Reading a nanobody's interface with RsmD, change by change

The target is RsmD, a 16S rRNA (guanine(966)-N(2))-methyltransferase from Chloroflexota. The site spans several strands and loops toward the C-terminus, together with a neighbouring helical patch. The binder is a 126-residue nanobody.

Target sequence: MRVVGGIARGRKLAPPAIGGARPTSALVRGAIFNVLGFENVEGRRIIDLYAGVGSLGVEGISRGAHWVDFVEKDPKQCAVIRANLKSTGLAGRSRVYCMTAERALEVLEGPYNLVLMDPPYKMKDLSSVLTVIGETKMLEADGMVVVGHSKHSDLSDTYGSLLRFDSRRYGDSMVEFYQGTKIV

Starting nanobody: EVQLVESGGGLVQAGDSLRLSCTASGRTSSIYFTAWFRQAPGKEREFVSVITWFVGRTDYADSVRGRFSISADSAKNTVYLQMNSLKPEDTAVYYCAVSRNFWAAILSGRGTKIHWGQGTQVTVSS

Modelled complex:
Amino acid sequence: MRVVGGIARGRKLAPPAIGGARPTSALVRGAIFNVLGFENVEGRRIIDLYAGVGSLGVEGISRGAHWVDFVEKDPKQCAVIRANLKSTGLAGRSRVYCMTAERALEVLEGPYNLVLMDPPYKMKDLSSVLTVIGETKMLEADGMVVVGHSKHSDLSDTYGSLLRFDSRRYGDSMVEFYQGTKIV
Amino acid sequence: EVQLVESGGGLVQAGDSLRLSCTASGRTSSIYFTAWFRQAPGKEREFVSVITWFVGRTDYADSVRGRFSISADSAKNTVYLQMNSLKPEDTAVYYCAVSRNFWAAILSGRGTKIHWGQGTQVTVSS
Repeated sequence: MRVVGGIARGRKLAPPAIGGARPTSALVRGAIFNVLGFENVEGRRIIDLYAGVGSLGVEGISRGAHWVDFVEKDPKQCAVIRANLKSTGLAGRSRVYCMTAERALEVLEGPYNLVLMDPPYKMKDLSSVLTVIGETKMLEADGMVVVGHSKHSDLSDTYGSLLRFDSRRYGDSMVEFYQGTKIV
Repeated sequence: EVQLVESGGGLVQAGDSLRLSCTASGRTSSIYFTAWFRQAPGKEREFVSVITWFVGRTDYADSVRGRFSISADSAKNTVYLQMNSLKPEDTAVYYCAVSRNFWAAILSGRGTKIHWGQGTQVTVSS
């Protein structure tokens, strides 16, 4: 798989270190960043909470993000993220945290302009993670959350201060887009 | 590129109602919310109301809450502001505005691209 756009467009990304892992496809990555647009990525701080091989976060840096924090609990996958950051030349605008998303939400100070989440489809606690993001100071006032999930599960229109503003289907996958509604 | 046209302004008496319309044309698929702002003579432009297109969630400035109502007709790409119990202090040019960013960013005026309409005058005499 390859970086779709930005300064690293066409650079190859290493496959997952874990069998059965599902990286976000190039089609879905391209579509996500088209919905977000340049103004919501350029110069922004991003967190990739279930980073996998880091394809979403790498795409963000390639498209002009100021900084991406990558969160991945599996050490072999964290090594893949670091290898991808090195091979694309984007490591200087990133940090890799080898920990659970729940731990990252406790310890990382943010605030972020964009939260990217494409967790494993078996994950049952997605609603609680979204609620934590919506109830904390994790997001800037103009922050957004992008979350992938299976078409066989439903997500709510709201989680704390988060409000859904778009929903897209790509085969068996859904991508939901949320924004913070706190008055600054 | 999106274009916005406000209409429905006019001269009314205190206590009257008025309904403003904001119709969008052009590249409307990138609009996530529509807001109304107003600007009285000698004052800064201030937030009035907002509606989100996907879920229809609304919010209002405290000065108009309970008197004004915002709604949308997606088939017509039109947002309405129903203004009831109008007061002389509601006198202003009313602007609709759209952005692809958060309504909070619209409220703060942060460096997001905001597309403004031409405005429509509302005058409330006592």

All structures and binding effects here are computed rather than measured, and they may be mistaken. Numbering runs sequentially along each chain and follows no antibody scheme.

In the starting model, the binder's Y32 and F33 in CDR1 rest against target F165 and Q179, respectively. In CDR2, F54 lies along the target strand from R164 to S167, while T52, V55 and R57 gather around target L163. CDR3 reaches from target E39 and N40 across to T181 and I183. Every change below is in the binder, and each variant is built on the best design so far.

With the starting design as the baseline, F54T plus W103L lowers predicted affinity. The variant cannot be placed reliably on the target, so its contacts are unknown. The original F54 covers a stretch of target strand and W103 in CDR3 leans on target T181. Shrinking both aromatics plausibly removes useful surface, though neither change can be blamed alone. Both are dropped.

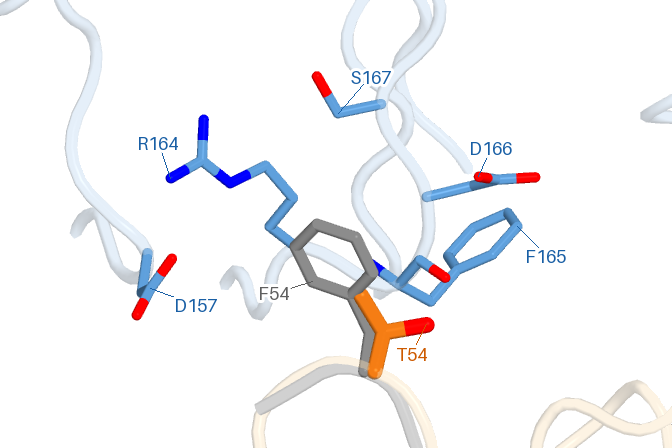
F54T laid onto the earlier design's pose, with the old side chain gray, the new one orange, and target D157 and R164 to S167 blue. Each close-up shows one of several predicted models, with close polar atoms joined by dashes; the text goes by what most predictions agree on, which may be fewer bonds.

Predicted affinity following F102Y, W103R and K113R in CDR3 turns out higher. Where F102 simply touches target Q179, Y102 makes a backbone hydrogen bond to it and reaches T181. R103 lies against target A141 and D142 and hydrogen bonds to the backbone of I183, a suitable job for a long side chain with a polar tip. These gains seem to outweigh R113 approaching the positive target R44 and binder R110 losing its salt bridge to target D142. All three changes carry forward and share the credit.

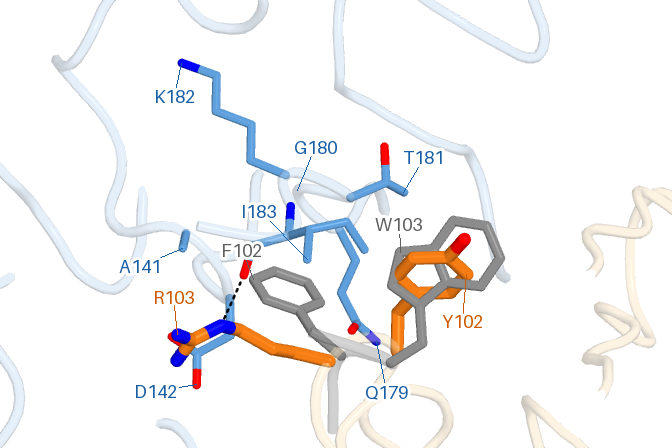
W103R and F102Y with target A141, D142 and Q179 to I183.

The variant bearing N101Y and G109D in CDR3 is predicted to outperform the best design so far. At this stage N101 only grazes target D142 and Q179. Y101 reaches target M144, E39 and N40 and hydrogen bonds to the latter two, so its ring and hydroxyl seem to suit this partly greasy, partly polar patch. Binder R103 also gains a salt bridge to target D142, while T52 slips away from target L163. Position 109 has no lasting contact either way, but the two changes are not tested separately. Both are kept.

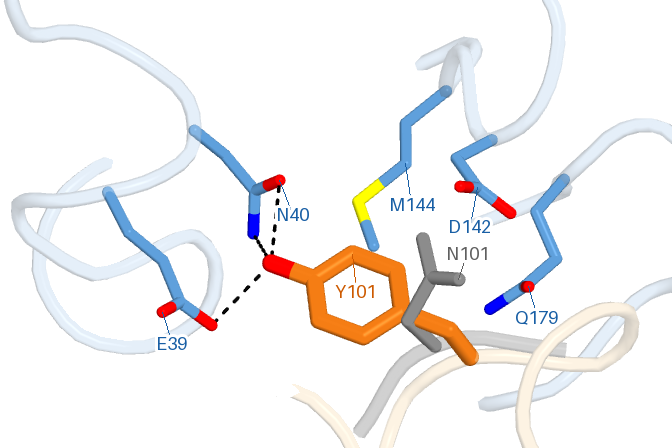
N101Y with target E39, N40, D142, M144 and Q179.

Y32V with Y101S, compared with the best design so far, is predicted to reduce affinity sharply. No trustworthy pose emerges. Y32 had covered target F165 and hydrogen bonded to D166, while Y101 had bonded to target E39 and N40. Two short side chains probably cannot reach as far, and neither is kept.

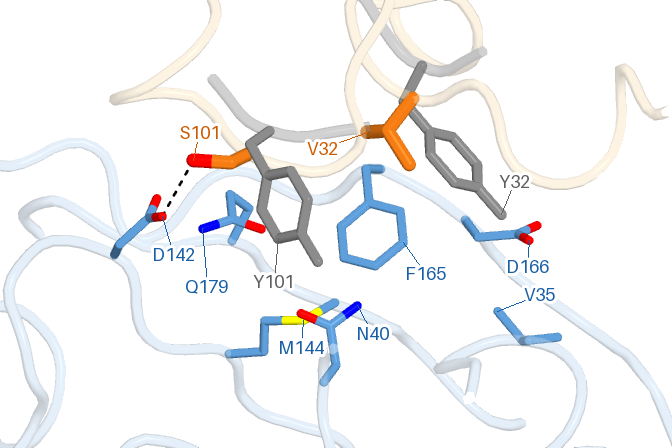
Y101S and Y32V with target N40, M144, F165 and D166.

As a result of T52V and S108G, predicted affinity increases. T52 hardly reaches target L163, whereas V52 settles against it. Valine replaces threonine's hydroxyl with a methyl, a sensible match for a leucine. Position 108 in CDR3 stays out of steady contact, but neighbouring L107 now meets target I183, perhaps because glycine lets the loop adjust. Either change could matter, and both carry forward.

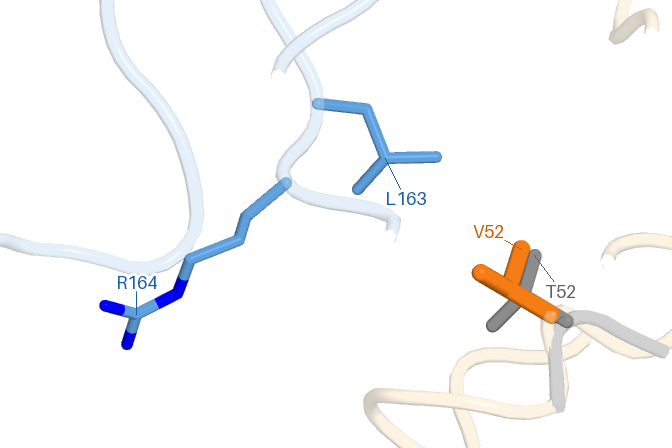
T52V with target L163 and R164.

Combining T34A, F54R and R57T probably makes little difference to predicted binding. R54 keeps only target D166 from the stretch F54 covered and comes near the like-charged target R168. Binder Y32 loses its hydrogen bond, and V55 leaves target D157. In apparent compensation, T57 sits against target L163, which R57 only brushed, V52 gains target F165, and V55 gains target R164 and F165. Position 34 makes no lasting contact. With no net gain, the changes are set aside.

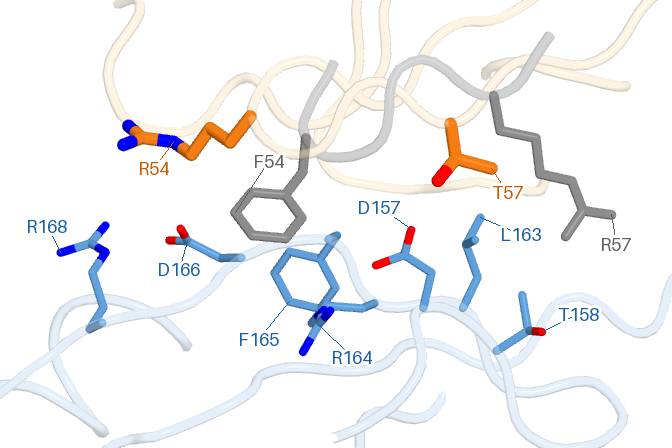
F54R and R57T with target D157, L163 to D166 and R168.

With the best design so far as the baseline, F54R plus I114V lowers predicted affinity. R54 now forms a salt bridge with target D166, but again gives up the ring's broad coverage and sits near target R168. Binder V52 shifts from target L163 to F165, and position 114 stays off the interface. The new charge pair apparently does not repay the losses, and the variant is dropped.

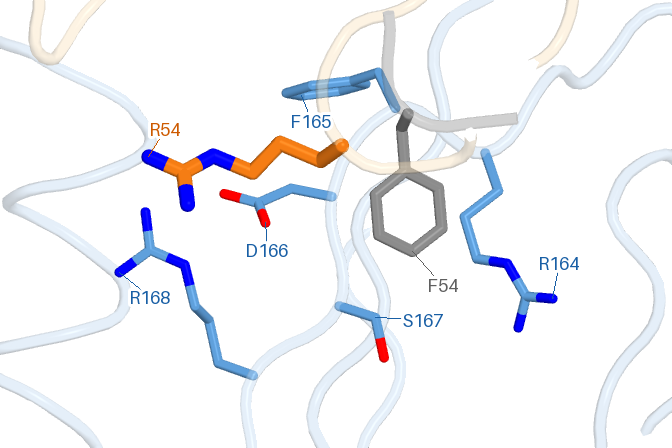
F54R with target R164 to R168.

Predicted affinity following F54L, Y101E and Y102D turns out far lower. The variant has no dependable placement. It removes three interface rings, including Y102, which by now touches target L163, T181 and I183. An acid at 101 would also face the acidic target E39 and D142, so repulsion may add to the lost packing. None of the three is retained.

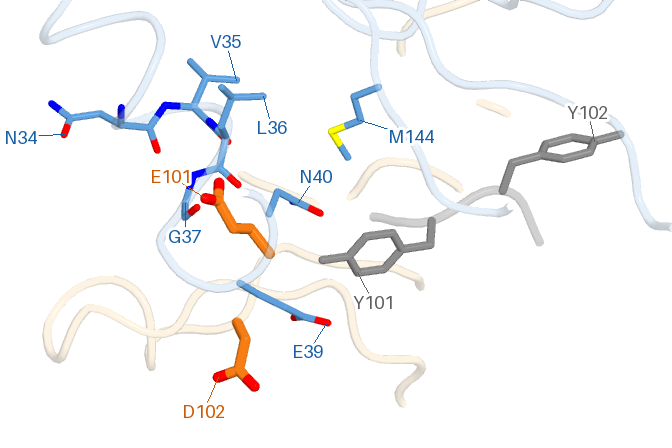
Y101E and Y102D laid onto the earlier design's pose, with target N34 to G37, E39, N40 and M144.

The variant bearing F33W, F54L and Y102M is predicted to underperform the best design so far by a wide margin. Its pose is too uncertain to read. Tryptophan may be too bulky where F33 meets target Q179, and leucine and methionine may poorly replace the flat rings at 54 and 102. These causes cannot be separated, and all three changes are discarded.

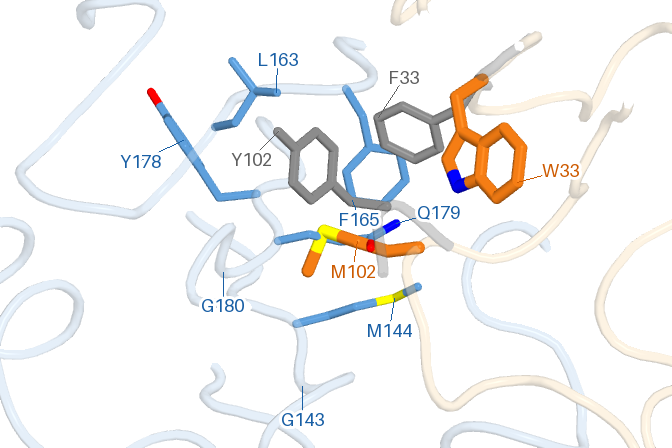
Y102M and F33W laid onto the earlier design's pose, with target M144, L163, F165 and Y178 to G180.

F54R with A105V, compared with the best design so far, is predicted to reduce affinity. R54 again trades broad strand contact for a salt bridge to target D166 beside the positive R168, while position 105 has no steady contact. Seeing this twice with different companions suggests that arginine carries a cost, which T34A or R57T may have offset earlier. F54 and A105 stay.

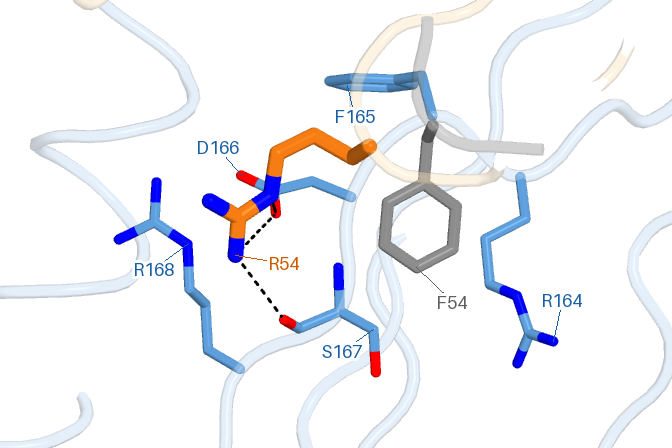
F54R with the target strand from R164 to R168.

As a result of Y101S and Y102F, predicted affinity decreases. S101 merely skims target Q179, giving up the tyrosine's contacts with target E39, N40, D142 and M144. F102 keeps the backbone hydrogen bond and target T181 but loses L163 and I183. Binder R100 picks up a salt bridge to target E39, seemingly too little to compensate, so both tyrosines stay.

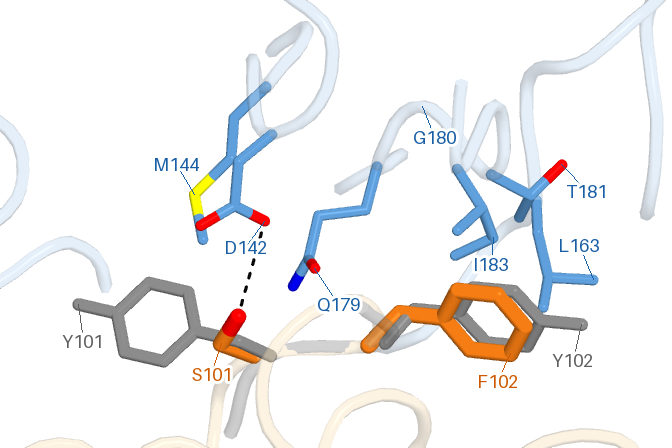
Y102F and Y101S with target D142, M144, L163, Q179, T181 and I183.

Y32T with R103Y probably impairs binding, and the predicted loss is large. T32 still touches target F165 but no longer reaches D166. Y103 rests on target D142 without the arginine's contact with target A141 or its bond to the I183 backbone, and binder L107 lets go of I183 too. Loosening two separate areas may explain the size of the drop. Neither change is kept.

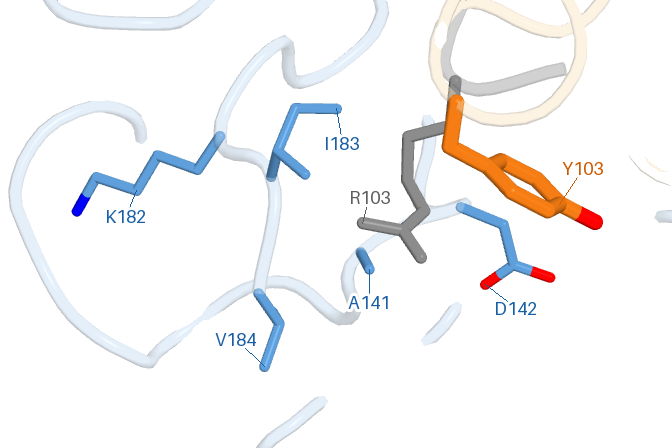
R103Y with target A141, D142 and K182 to V184.

With the best design so far as the baseline, Y101F plus Y102P greatly lowers predicted affinity. No reliable complex is found. Phenylalanine lacks the hydroxyl that Y101 can offer target E39 and N40. Proline removes both the ring and the backbone NH at 102, which could break the bond to target Q179 or bend the loop. Both changes are dropped.

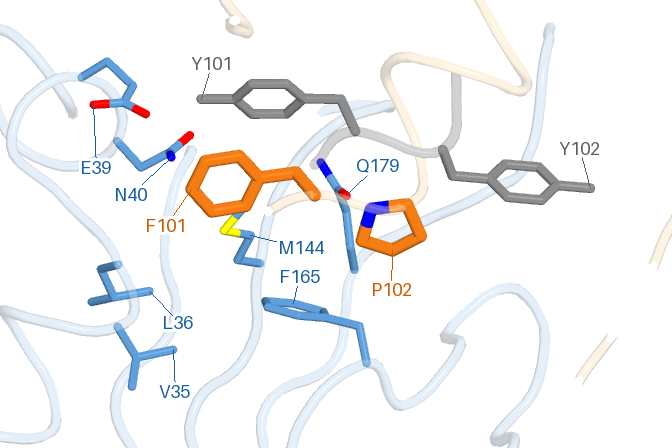
Y101F and Y102P with target E39, N40, M144, F165 and Q179.

Predicted affinity following Y32T and Y101Q turns out much lower. T32 again keeps target F165 and loses D166. Q101 can hydrogen bond in principle, yet only brushes target N40, D142 and Q179, suggesting that polarity without the ring is insufficient. Binder R100 gains a salt bridge to target E39, but R113 loses one to target D142. The variant is set aside.

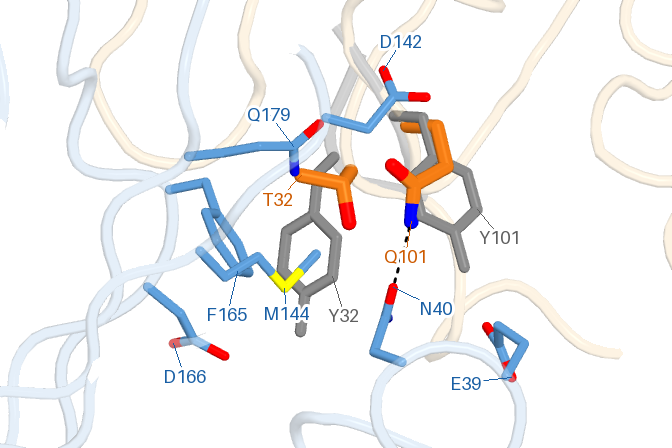
Y101Q and Y32T with target E39, N40, D142, M144, F165 and D166.

The variant bearing Y32H, R100K and R103I is predicted to fall far short of the best design so far. Its placement is unresolved, so only the old contacts offer clues. All three original residues make hydrogen bonds, R100 to the backbone of target V35 and L36. Histidine and lysine may miss the required geometry, and isoleucine has no polar tip. None carries forward.

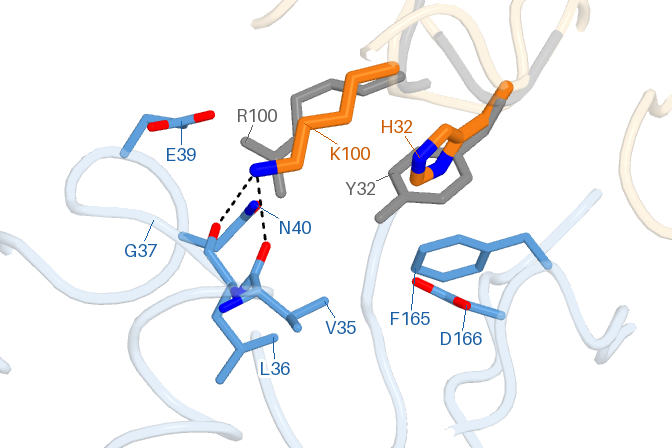
R100K and Y32H with target V35 to G37, E39, N40, F165 and D166.

Y32V with R113H, compared with the best design so far, is predicted to reduce affinity steeply. V32 holds target F165 but loses D166. R113 by now forms salt bridges with target E39 and D142 despite the nearby R44, whereas the shorter, mostly neutral H113 has no lasting contact. Both losses plausibly contribute, and the variant is discarded.

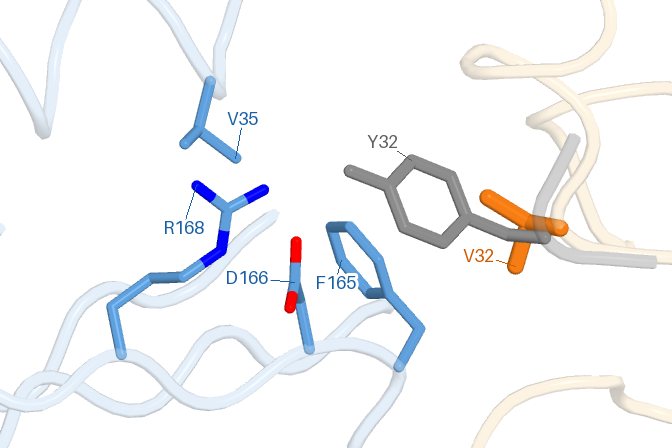
Y32V with target V35, F165, D166 and R168.

As a result of F33W and F54I, predicted affinity decreases greatly. W33 meets target L163 instead of Q179, and I54 covers only target F165 and D166, leaving R164 and S167. Binder L107 also loses target I183. Shape appears to matter beyond hydrophobicity, though the two changes cannot be disentangled. Neither is kept.

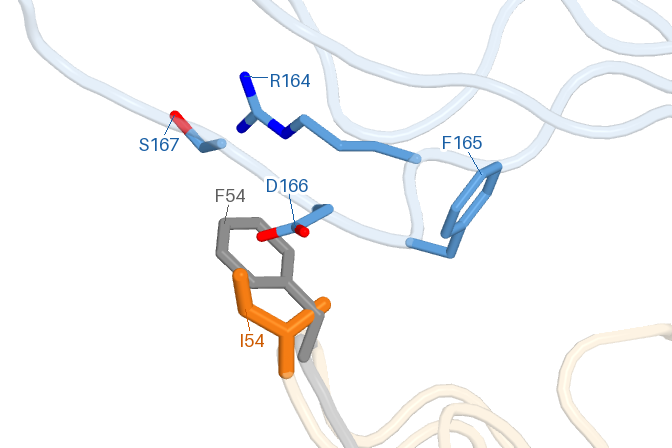
F54I with target R164 to S167.

The best design overall carries T52V, N101Y, F102Y, W103R, S108G, G109D and K113R. It is predicted to bind far better than the start, and its interface is modelled with confidence.

Final nanobody: EVQLVESGGGLVQAGDSLRLSCTASGRTSSIYFTAWFRQAPGKEREFVSVIVWFVGRTDYADSVRGRFSISADSAKNTVYLQMNSLKPEDTAVYYCAVSRYYRAAILGDRGTRIHWGQGTQVTVSS

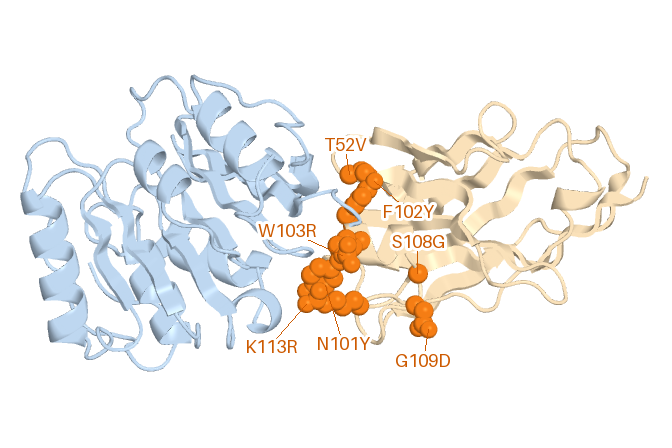
The final complex, with the target pale blue, the binder pale orange and side chains that differ from the start as orange spheres.

For this target, the predictions favor a binder built around aromatic side chains: Y32 against target F165 and D166, F33 on target Q179, F54 along the target strand from R164 to S167, Y101 among target E39, N40 and M144, and Y102 beside target Q179 and T181. They also favor a small hydrophobic residue at 52 for target L163, and aliphatic residues at 106 and 107 for target I183. Arginines at 100 and 103 supply hydrogen bonds to the target backbone, while those at 110 and 113 pair with its acids.

The predictions disfavor variants that shrink these rings, enlarge F33 to tryptophan, put acids at 101 and 102 or proline at 102, or give up the arginines at 100, 103 or 113. Arginine at 54 at best breaks even. Since every variant combines changes, each of these preferences for a single position remains an inference.